# Tuning a minibinder against an Actinomycetes amino acid transporter

The target was an amino acid transporter from Actinomycetes.

Target sequence: MLPIGEMLRVLNALEAAGCEVWVAGGWGIDVLIGRVTREHHDLDLLHRAEQEPLVIGELESSGYAERPGAVPGRPARFVMTDGRGHELDLHPLHIAGDGSAVQHLDDRGAAFHYPAAAFVTGTIEGVRVRCLSVDQQVAFHQGYDPRDRDLRDMASLRAAFGVTTHF

Starting binder: MERHIVIARNEQANLLWVLISEGGEGRLYTFAVDDEGRLTLRDEQPVDPDSARRFVHMMAAPNVKEFTVER

Here is the predicted structure of the unmutated complex.
């Protein structure tokens, strides 16, 4: 489990080092809503690819190390753990001047594209936190058979924002 | 014993993933898809099934299909 205190500690360290990161995944939904809605196993972060050495260095100073052999892995994502049960999933982004971004899925040009509108700010525990937009979270939750966690997250977004979700 | 299968396609990237998991073990197959729809296997690796499932859902939605096969 990765509790809110650890999430905020990590984000504060990255912010102090000048790293821009966006919270995705389940924690990202809680940031949009502004409260902790459930327990979370890990923290998903998107970061600027050009800042990656600084991101890794700061996370290493915070007790994290890259777990080798994560699959799917680089260039799409990599995993860092601290040996205390905390896990960070890191996703490098190449962000263009217009604010849109590309996440490379392999070394052969395959990529996932984010619109500039995907990158917003939420507030949780009085802290402003960069995160993915409601629309981007909804877009990531469609086209498959949801588990109970997926249904809970979408219900939370509907209740908080009045949006339509796919499940 | 049940076998879980996820088939996921990112059309813009010309990739198709097949995730097969059974008994807590998973394998992820990555295919390139050509203009005629033919598949070429690019990669096959053991994976953590929950982590891989989450990844392909994010990268391929809405083009994901899941089902269970009893063996």
């Amino acid at each position: 489990m990765l509790p809110i205190g650890e999430m905020l500690r990590v984000l504060n360290a990255l912010e102090a080092a000048g790293c821009e990161v966006w919270v995705a995944g389940g924690w990202g939904i809680d940031v949009l809503i502004g409260r902790v809605t459930r327990e979370h196993h890990d923290l998903d972060l998107l970061h600027r690819a050009e800042q990656e050495p600084l991101v890794i260095g700061e996370l290493e100073s915070s007790g994290y190390a890259e777990r080798p052999g994560a699959v799917p892995g680089r260039p799409a994502r990599f995993v860092m753990t601290d040996g205390r049960g905390h896990e960070l999933d890191l996703h490098p982004l190449h962000i263009a001047g217009d604010g849109s971004a590309v996440q490379h899925l392999d070394d052969r040009g395959a990529a996932f594209h984010y619109p500039a509108a995907a990158f917003v700010t939420g507030t949780i525990e009085g802290v402003r936190v960069r995160c993915l937009s409601v629309d981007q979270q909804v877009a990531f939750h469609q086209g498959y058979d949801p588990r109970d966690r997926d249904l809970r997250d979408m219900a939370s977004l509907r209740a908080a924002f009045g949006v339509t979700t796919h499940f | 014993m049940e076998r879980h299968i996820v088939i996921a396609r990112n059309e813009q990237a010309n990739l198709l993933w097949v995730l097969i998991s059974e008994g807590g073990e998973g394998r992820l197959y990555t295919f390139a898809v050509d203009d005629e729809g033919r598949l070429t296997l690019r990669d096959e690796q053991p994976v953590d099934p929950d982590s891989a499932r989450r990844f392909v859902h994010m990268m391929a939605a809405p083009n994901v299909k899941e089902f269970t096969v009893e063996r």

Every structure and binding outcome here was computed, and none was measured in an experiment.

## 1. A61P

The A61P swap hurt predicted binding. In the starting design, which served as the first reference, A61 sat in a binder loop against the target's Q142. With proline there, the binder could not be placed reliably. Proline restricts the backbone, and that may not have suited the loop in this sequence.

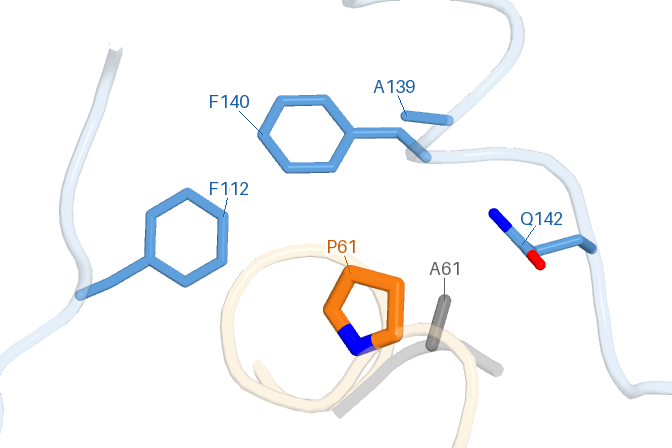
A61P, with the old side chain in gray, the new one in orange, and target residues F112, A139, F140 and Q142 in blue. These views use one predicted model apiece and draw its polar contacts as dashes; the text follows the consensus of the predictions, so the two can differ.

## 2. Q45E and M59L

This variant paired Q45E with M59L, and modelled binding dropped. The binder's strand residue Q45 had rested on target V71, while its helix residue M59 lay against target Q103, L105 and F112. No dependable pose emerged. Either a new charge beside valine or the loss of methionine's flexible reach could have been responsible.

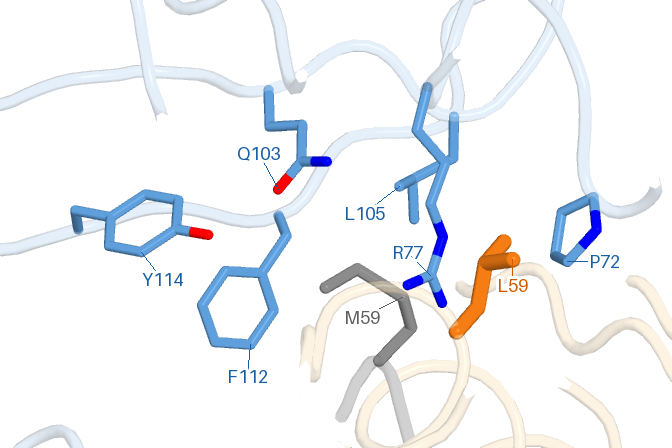
M59L among target residues including Q103, L105 and F112.

## 3. H57I and A61P

With H57I and A61P, predicted binding improved greatly, and this variant became the reference. On the binder's helix, I57 lay against target Y144 as histidine had, and P61 kept the loop's contact with target Q142. Elsewhere, binder M59 reached target F140, and binder E66 gained a hydrogen bond to the backbone of target D145, despite their like charges.

Since A61P alone had been unfavorable, H57I made the difference between the two proline variants. Isoleucine may have offered the tyrosine ring a better nonpolar surface.

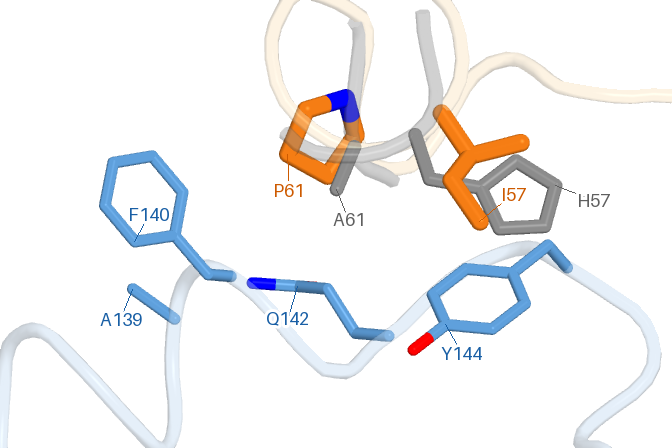
H57I and A61P with target residues F140, Q142 and Y144.

## 4. Q45W and I57L

In silico, the affinity of the Q45W and I57L variant declined sharply relative to the reference. Both new side chains kept their target partners, V71 and Y144 respectively. However, target L105 traded its contact with binder L15 for one with binder F55, and binder M59 lost target F140. The bulky tryptophan or the differently branched leucine may have disturbed packing across the interface.

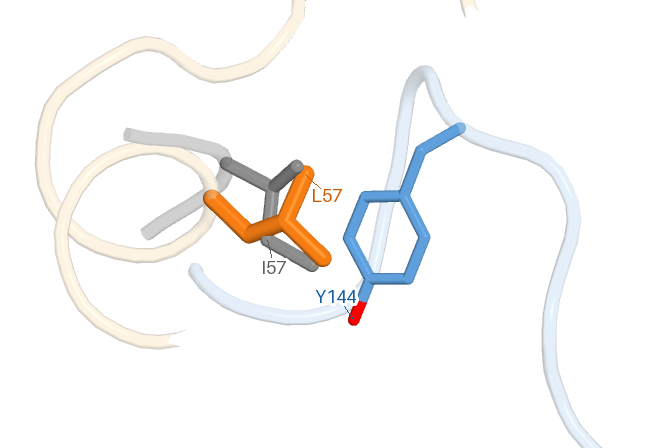
I57L beside target Y144.

## 5. M58V and E66R

When it came to M58V and E66R, predicted binding got much worse. Binder M58 had reached from the helix to target F140, and binder E66, on the last strand, had hydrogen-bonded to the backbone of target D145. Arginine might seem a natural partner for that aspartate, but the variant had no convincing pose. The shorter valine could have masked any benefit, so neither swap could be judged separately.

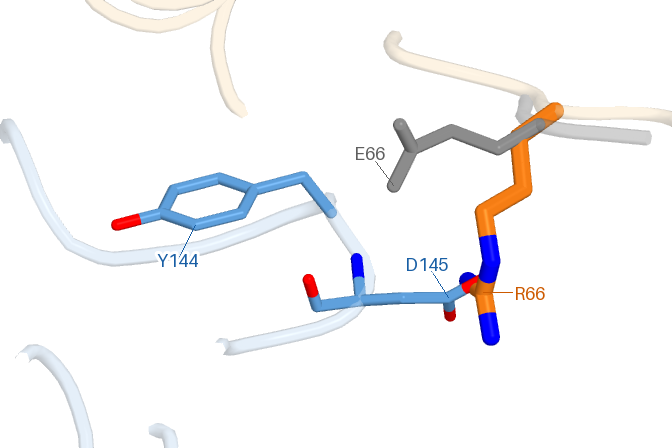
E66R near target Y144 and D145, with the variant laid onto the earlier design's pose.

## 6. S51T

What S51T did to predicted binding was improve it, and the swap was carried forward. The binder's helix residue S51 had hydrogen-bonded to target R77 at the start, but had no steady partner in the reference. Threonine only grazed target V71, P72 and R77, while binder R54 lost a salt bridge to target D44 and binder M59 slipped off target F140. These contacts did not explain the gain.

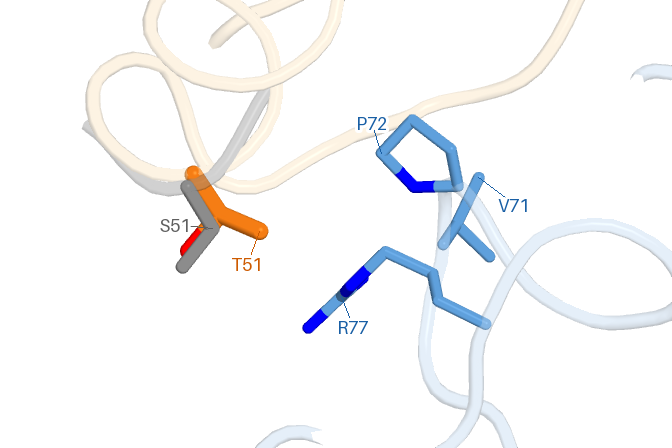
S51T with target residues V71, P72 and R77.

## 7. R53M

The R53M swap badly hurt modelled binding. On the binder's helix, R53 had lain against target R147, an apparently awkward pairing of positive charges, but it had also hydrogen-bonded to the backbone of target D145. With methionine, the binder's placement became uncertain. The hydrogen bond and packing probably outweighed any repulsion.

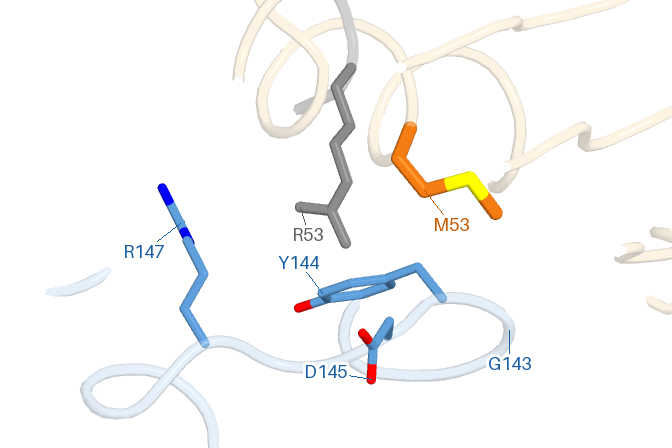
R53M with target residues Y144, D145 and R147.

## 8. A13L

A13L was tried, and predicted binding dropped steeply. The binder's loop residue A13 had nestled against target A110, and the leucine variant found no reliable fit. Two alanines can approach each other closely, so there may have been no room for a larger side chain.

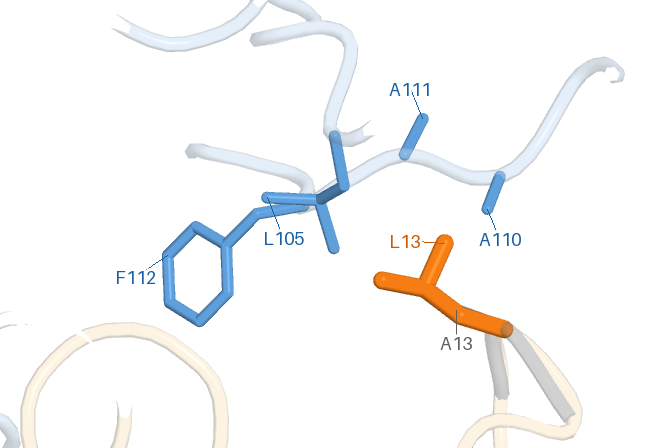
A13L near target L105, A110 and F112, with the variant laid onto the earlier design's pose.

## 9. A52M

With A52M, computed binding weakened greatly. A52, on the binder's helix, had only brushed target P72. A longer side chain might have filled out that contact, but methionine left the pose in doubt. A light contact did not necessarily mean there was space to fill.

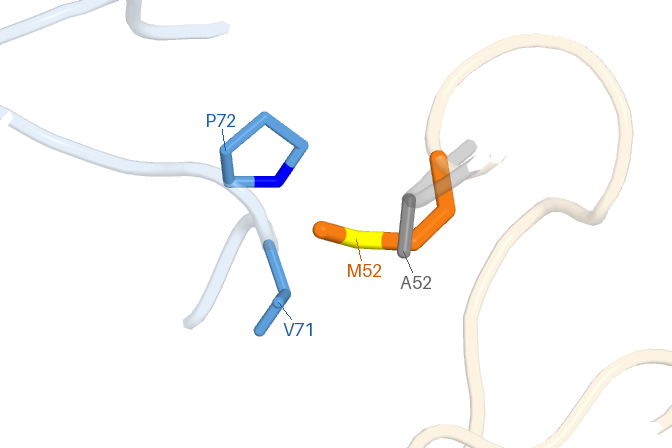
A52M beside target V71 and P72.

## 10. P61A

In silico, the P61A variant's affinity fell far below that of the reference. Restoring the original alanine put the binder in a different pose. Where P61 had rested on target Q142, A61 lay against target F140 and made a backbone hydrogen bond to target R77.

Proline's value therefore seemed to depend on its surroundings. It had been unfavorable in the starting sequence, but alongside binder I57 and T51 its rigidity may have held the loop in a useful shape.

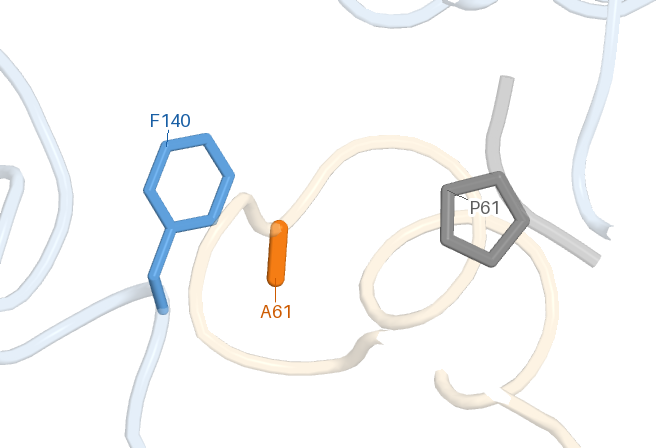
P61A near target F140, with the old binder laid onto the new pose.

## 11. I57R

As for I57R, predicted binding got much worse. Binder I57 had packed against target Y144, and with arginine no trustworthy complex emerged. Although the target's acidic D145 was nearby, the site seemed to prefer a compact nonpolar side chain to a long, charged one.

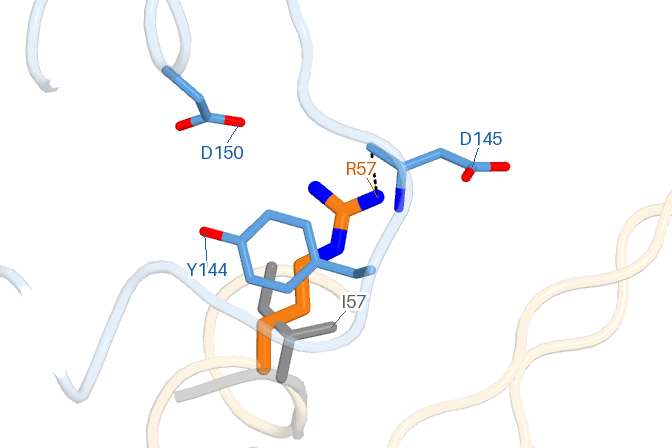
I57R with target residues Y144, D145 and D150.

## 12. F55L

The effect of F55L on modelled binding was to reduce it sharply. From the binder's helix, F55 had spanned target P72, A76 and R77. Leucine kept the position hydrophobic, yet the binder had no well-defined placement. The smaller side chain probably could not cover the same surface as the flat ring.

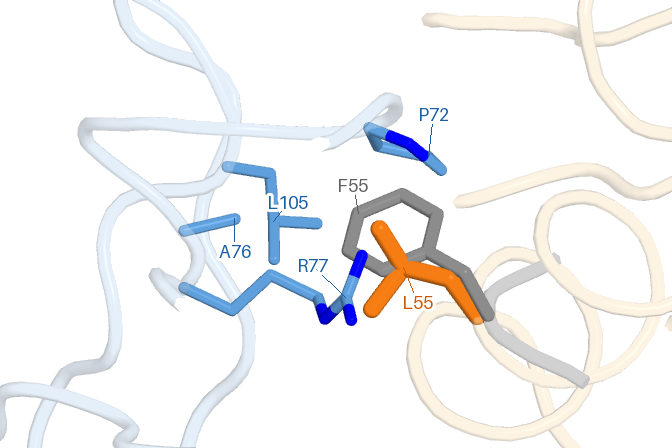
F55L with target residues P72, A76, R77 and L105.

## 13. L15K

The L15K swap severely hurt predicted binding. L15, on the binder's second strand, had sat against target L105 and A110, and the lysine variant gave no credible pose. Neither target side chain could offset a charge, so burying lysine there was likely costly.

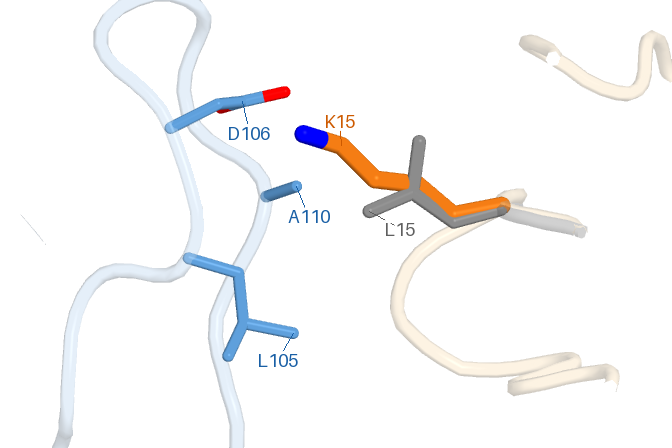
L15K near target L105, D106 and A110, with the variant laid onto the earlier design's pose.

## 14. Q12E

This variant carried Q12E, and computed binding dropped. The binder's loop residue leaned on target H113 both before and after, so the contacts offered no clear explanation. Glutamate is close to glutamine in shape, which made its negative charge the likelier cause.

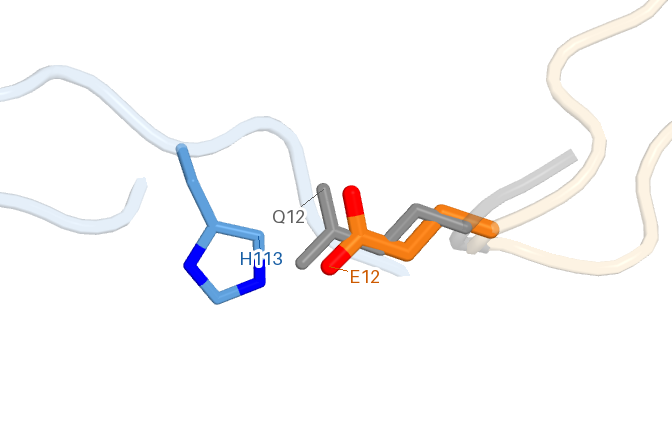
Q12E beside target H113.

## 15. F55I

With F55I, predicted binding weakened drastically. Binder F55 again gave up its ring against target P72, A76 and R77, and again the pose was unresolved. Isoleucine is less suited to helices than leucine, but both fared poorly, suggesting that the missing aromatic surface was the shared problem.

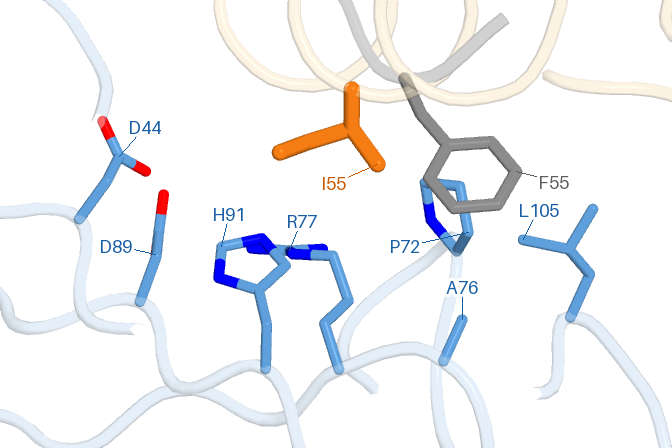
F55I among target residues including P72, A76 and R77.

## 16. V47A

In silico, the V47A variant's affinity improved, and it became the new reference. On the binder's fourth strand, alanine kept valine's contact with target V71. Meanwhile, binder L28 settled against target P72, and binder M59 regained target F140. Trimming the side chain may have let the surrounding surfaces sit closer together.

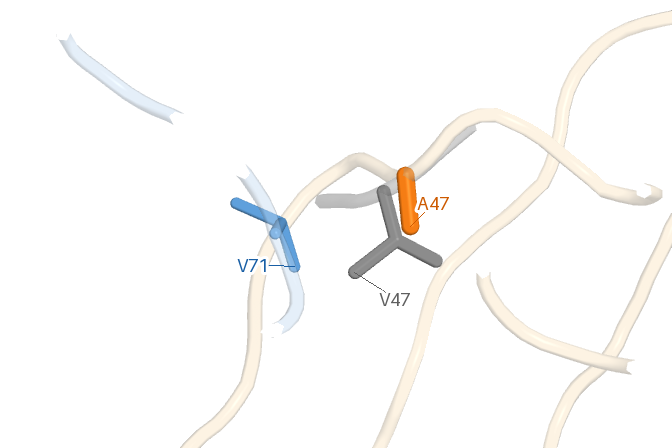
V47A beside target V71.

## 17. Q45F and V64H

When it came to Q45F and V64H, modelled binding got far worse. Binder F45 stayed on target V71. On the binder's last strand, H64 kept valine's contact with target Y144, also touched target G143, and hydrogen-bonded to the backbone of both. Binder M59 picked up target Q103, and binder E66 was no longer close to the like charge of target D145.

Much of that looked favorable, but binder L15 lost target L105, as it had in the variant containing Q45W. A large ring at binder position 45 was a plausible common cause, though it was never tested alone.

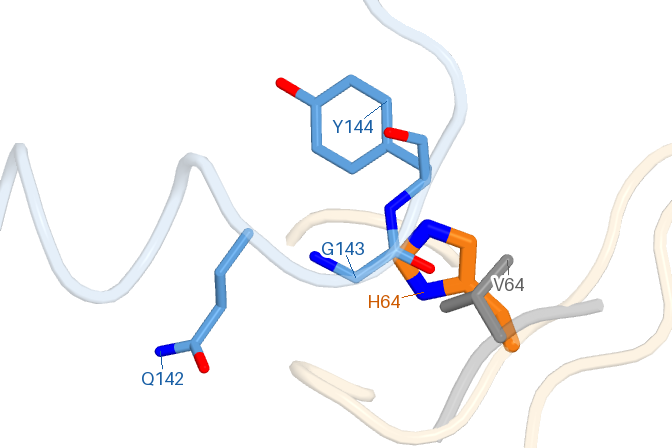
V64H with target residues Q142, G143 and Y144.

## 18. P61A

What P61A did to predicted binding, now with V47A in place, was again to reduce it greatly. The pose shifted as before, with binder residue 61 leaving target Q142 to lie against target F140 and form a backbone hydrogen bond to target R77. This supported the idea that proline helped maintain the binding arrangement in designs carrying I57.

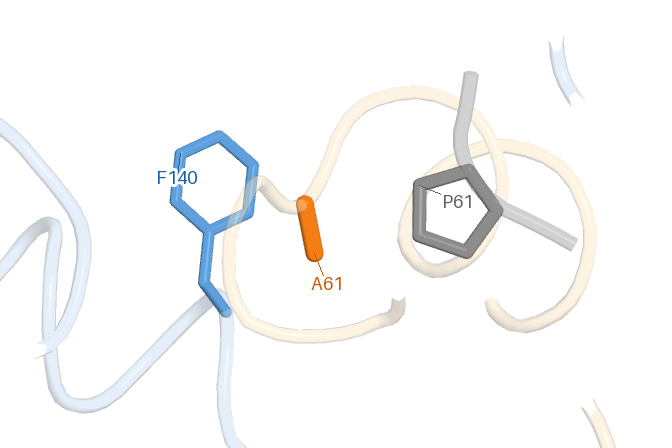
P61A and target F140, with the old binder laid onto the new pose.

## What this target wants from a binder

The best design carried V47A, S51T, H57I and A61P. Its predicted binding was far better than that of the starting design, and its interface was modelled with confidence.

Final binder: MERHIVIARNEQANLLWVLISEGGEGRLYTFAVDDEGRLTLRDEQPADPDTARRFVIMMAPPNVKEFTVER

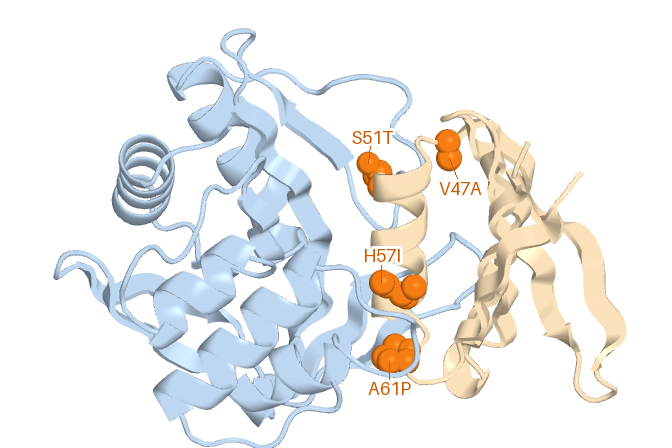
The final complex, with the target in pale blue, the binder in pale orange, and the side chains changed by V47A, S51T, H57I and A61P as orange spheres.

The predictions favored an interface built around the binder's helix. Aromatic F55 covered target P72, A76 and R77, nonpolar I57 met target Y144, and R53 hydrogen-bonded to the backbone of target D145. Smaller aliphatic residues at binder position 55, arginine at 57 and methionine at 53 were all strongly disfavored. Binder R54 paired with target D42, while binder M58 and M59 together covered target L105, F112 and F140, although none of those binder residues was swapped on its own.

Around the helix, the predictions favored alanine at binder positions 13, 47 and 52, threonine at 51, neutral glutamine at 12, and hydrophobic L15 against target L105 and A110. Binder P61, resting on target Q142, was favored in the designs containing I57, but not in the starting sequence.

They argued against adding bulk at binder positions 13 and 52, charge at 12 and 15 and, more tentatively, large rings at 45. Variants that gained a hydrogen bond or removed a like-charge pair could still fare much worse, so preserving the close fit of the whole surface appeared to matter most for predicted binding.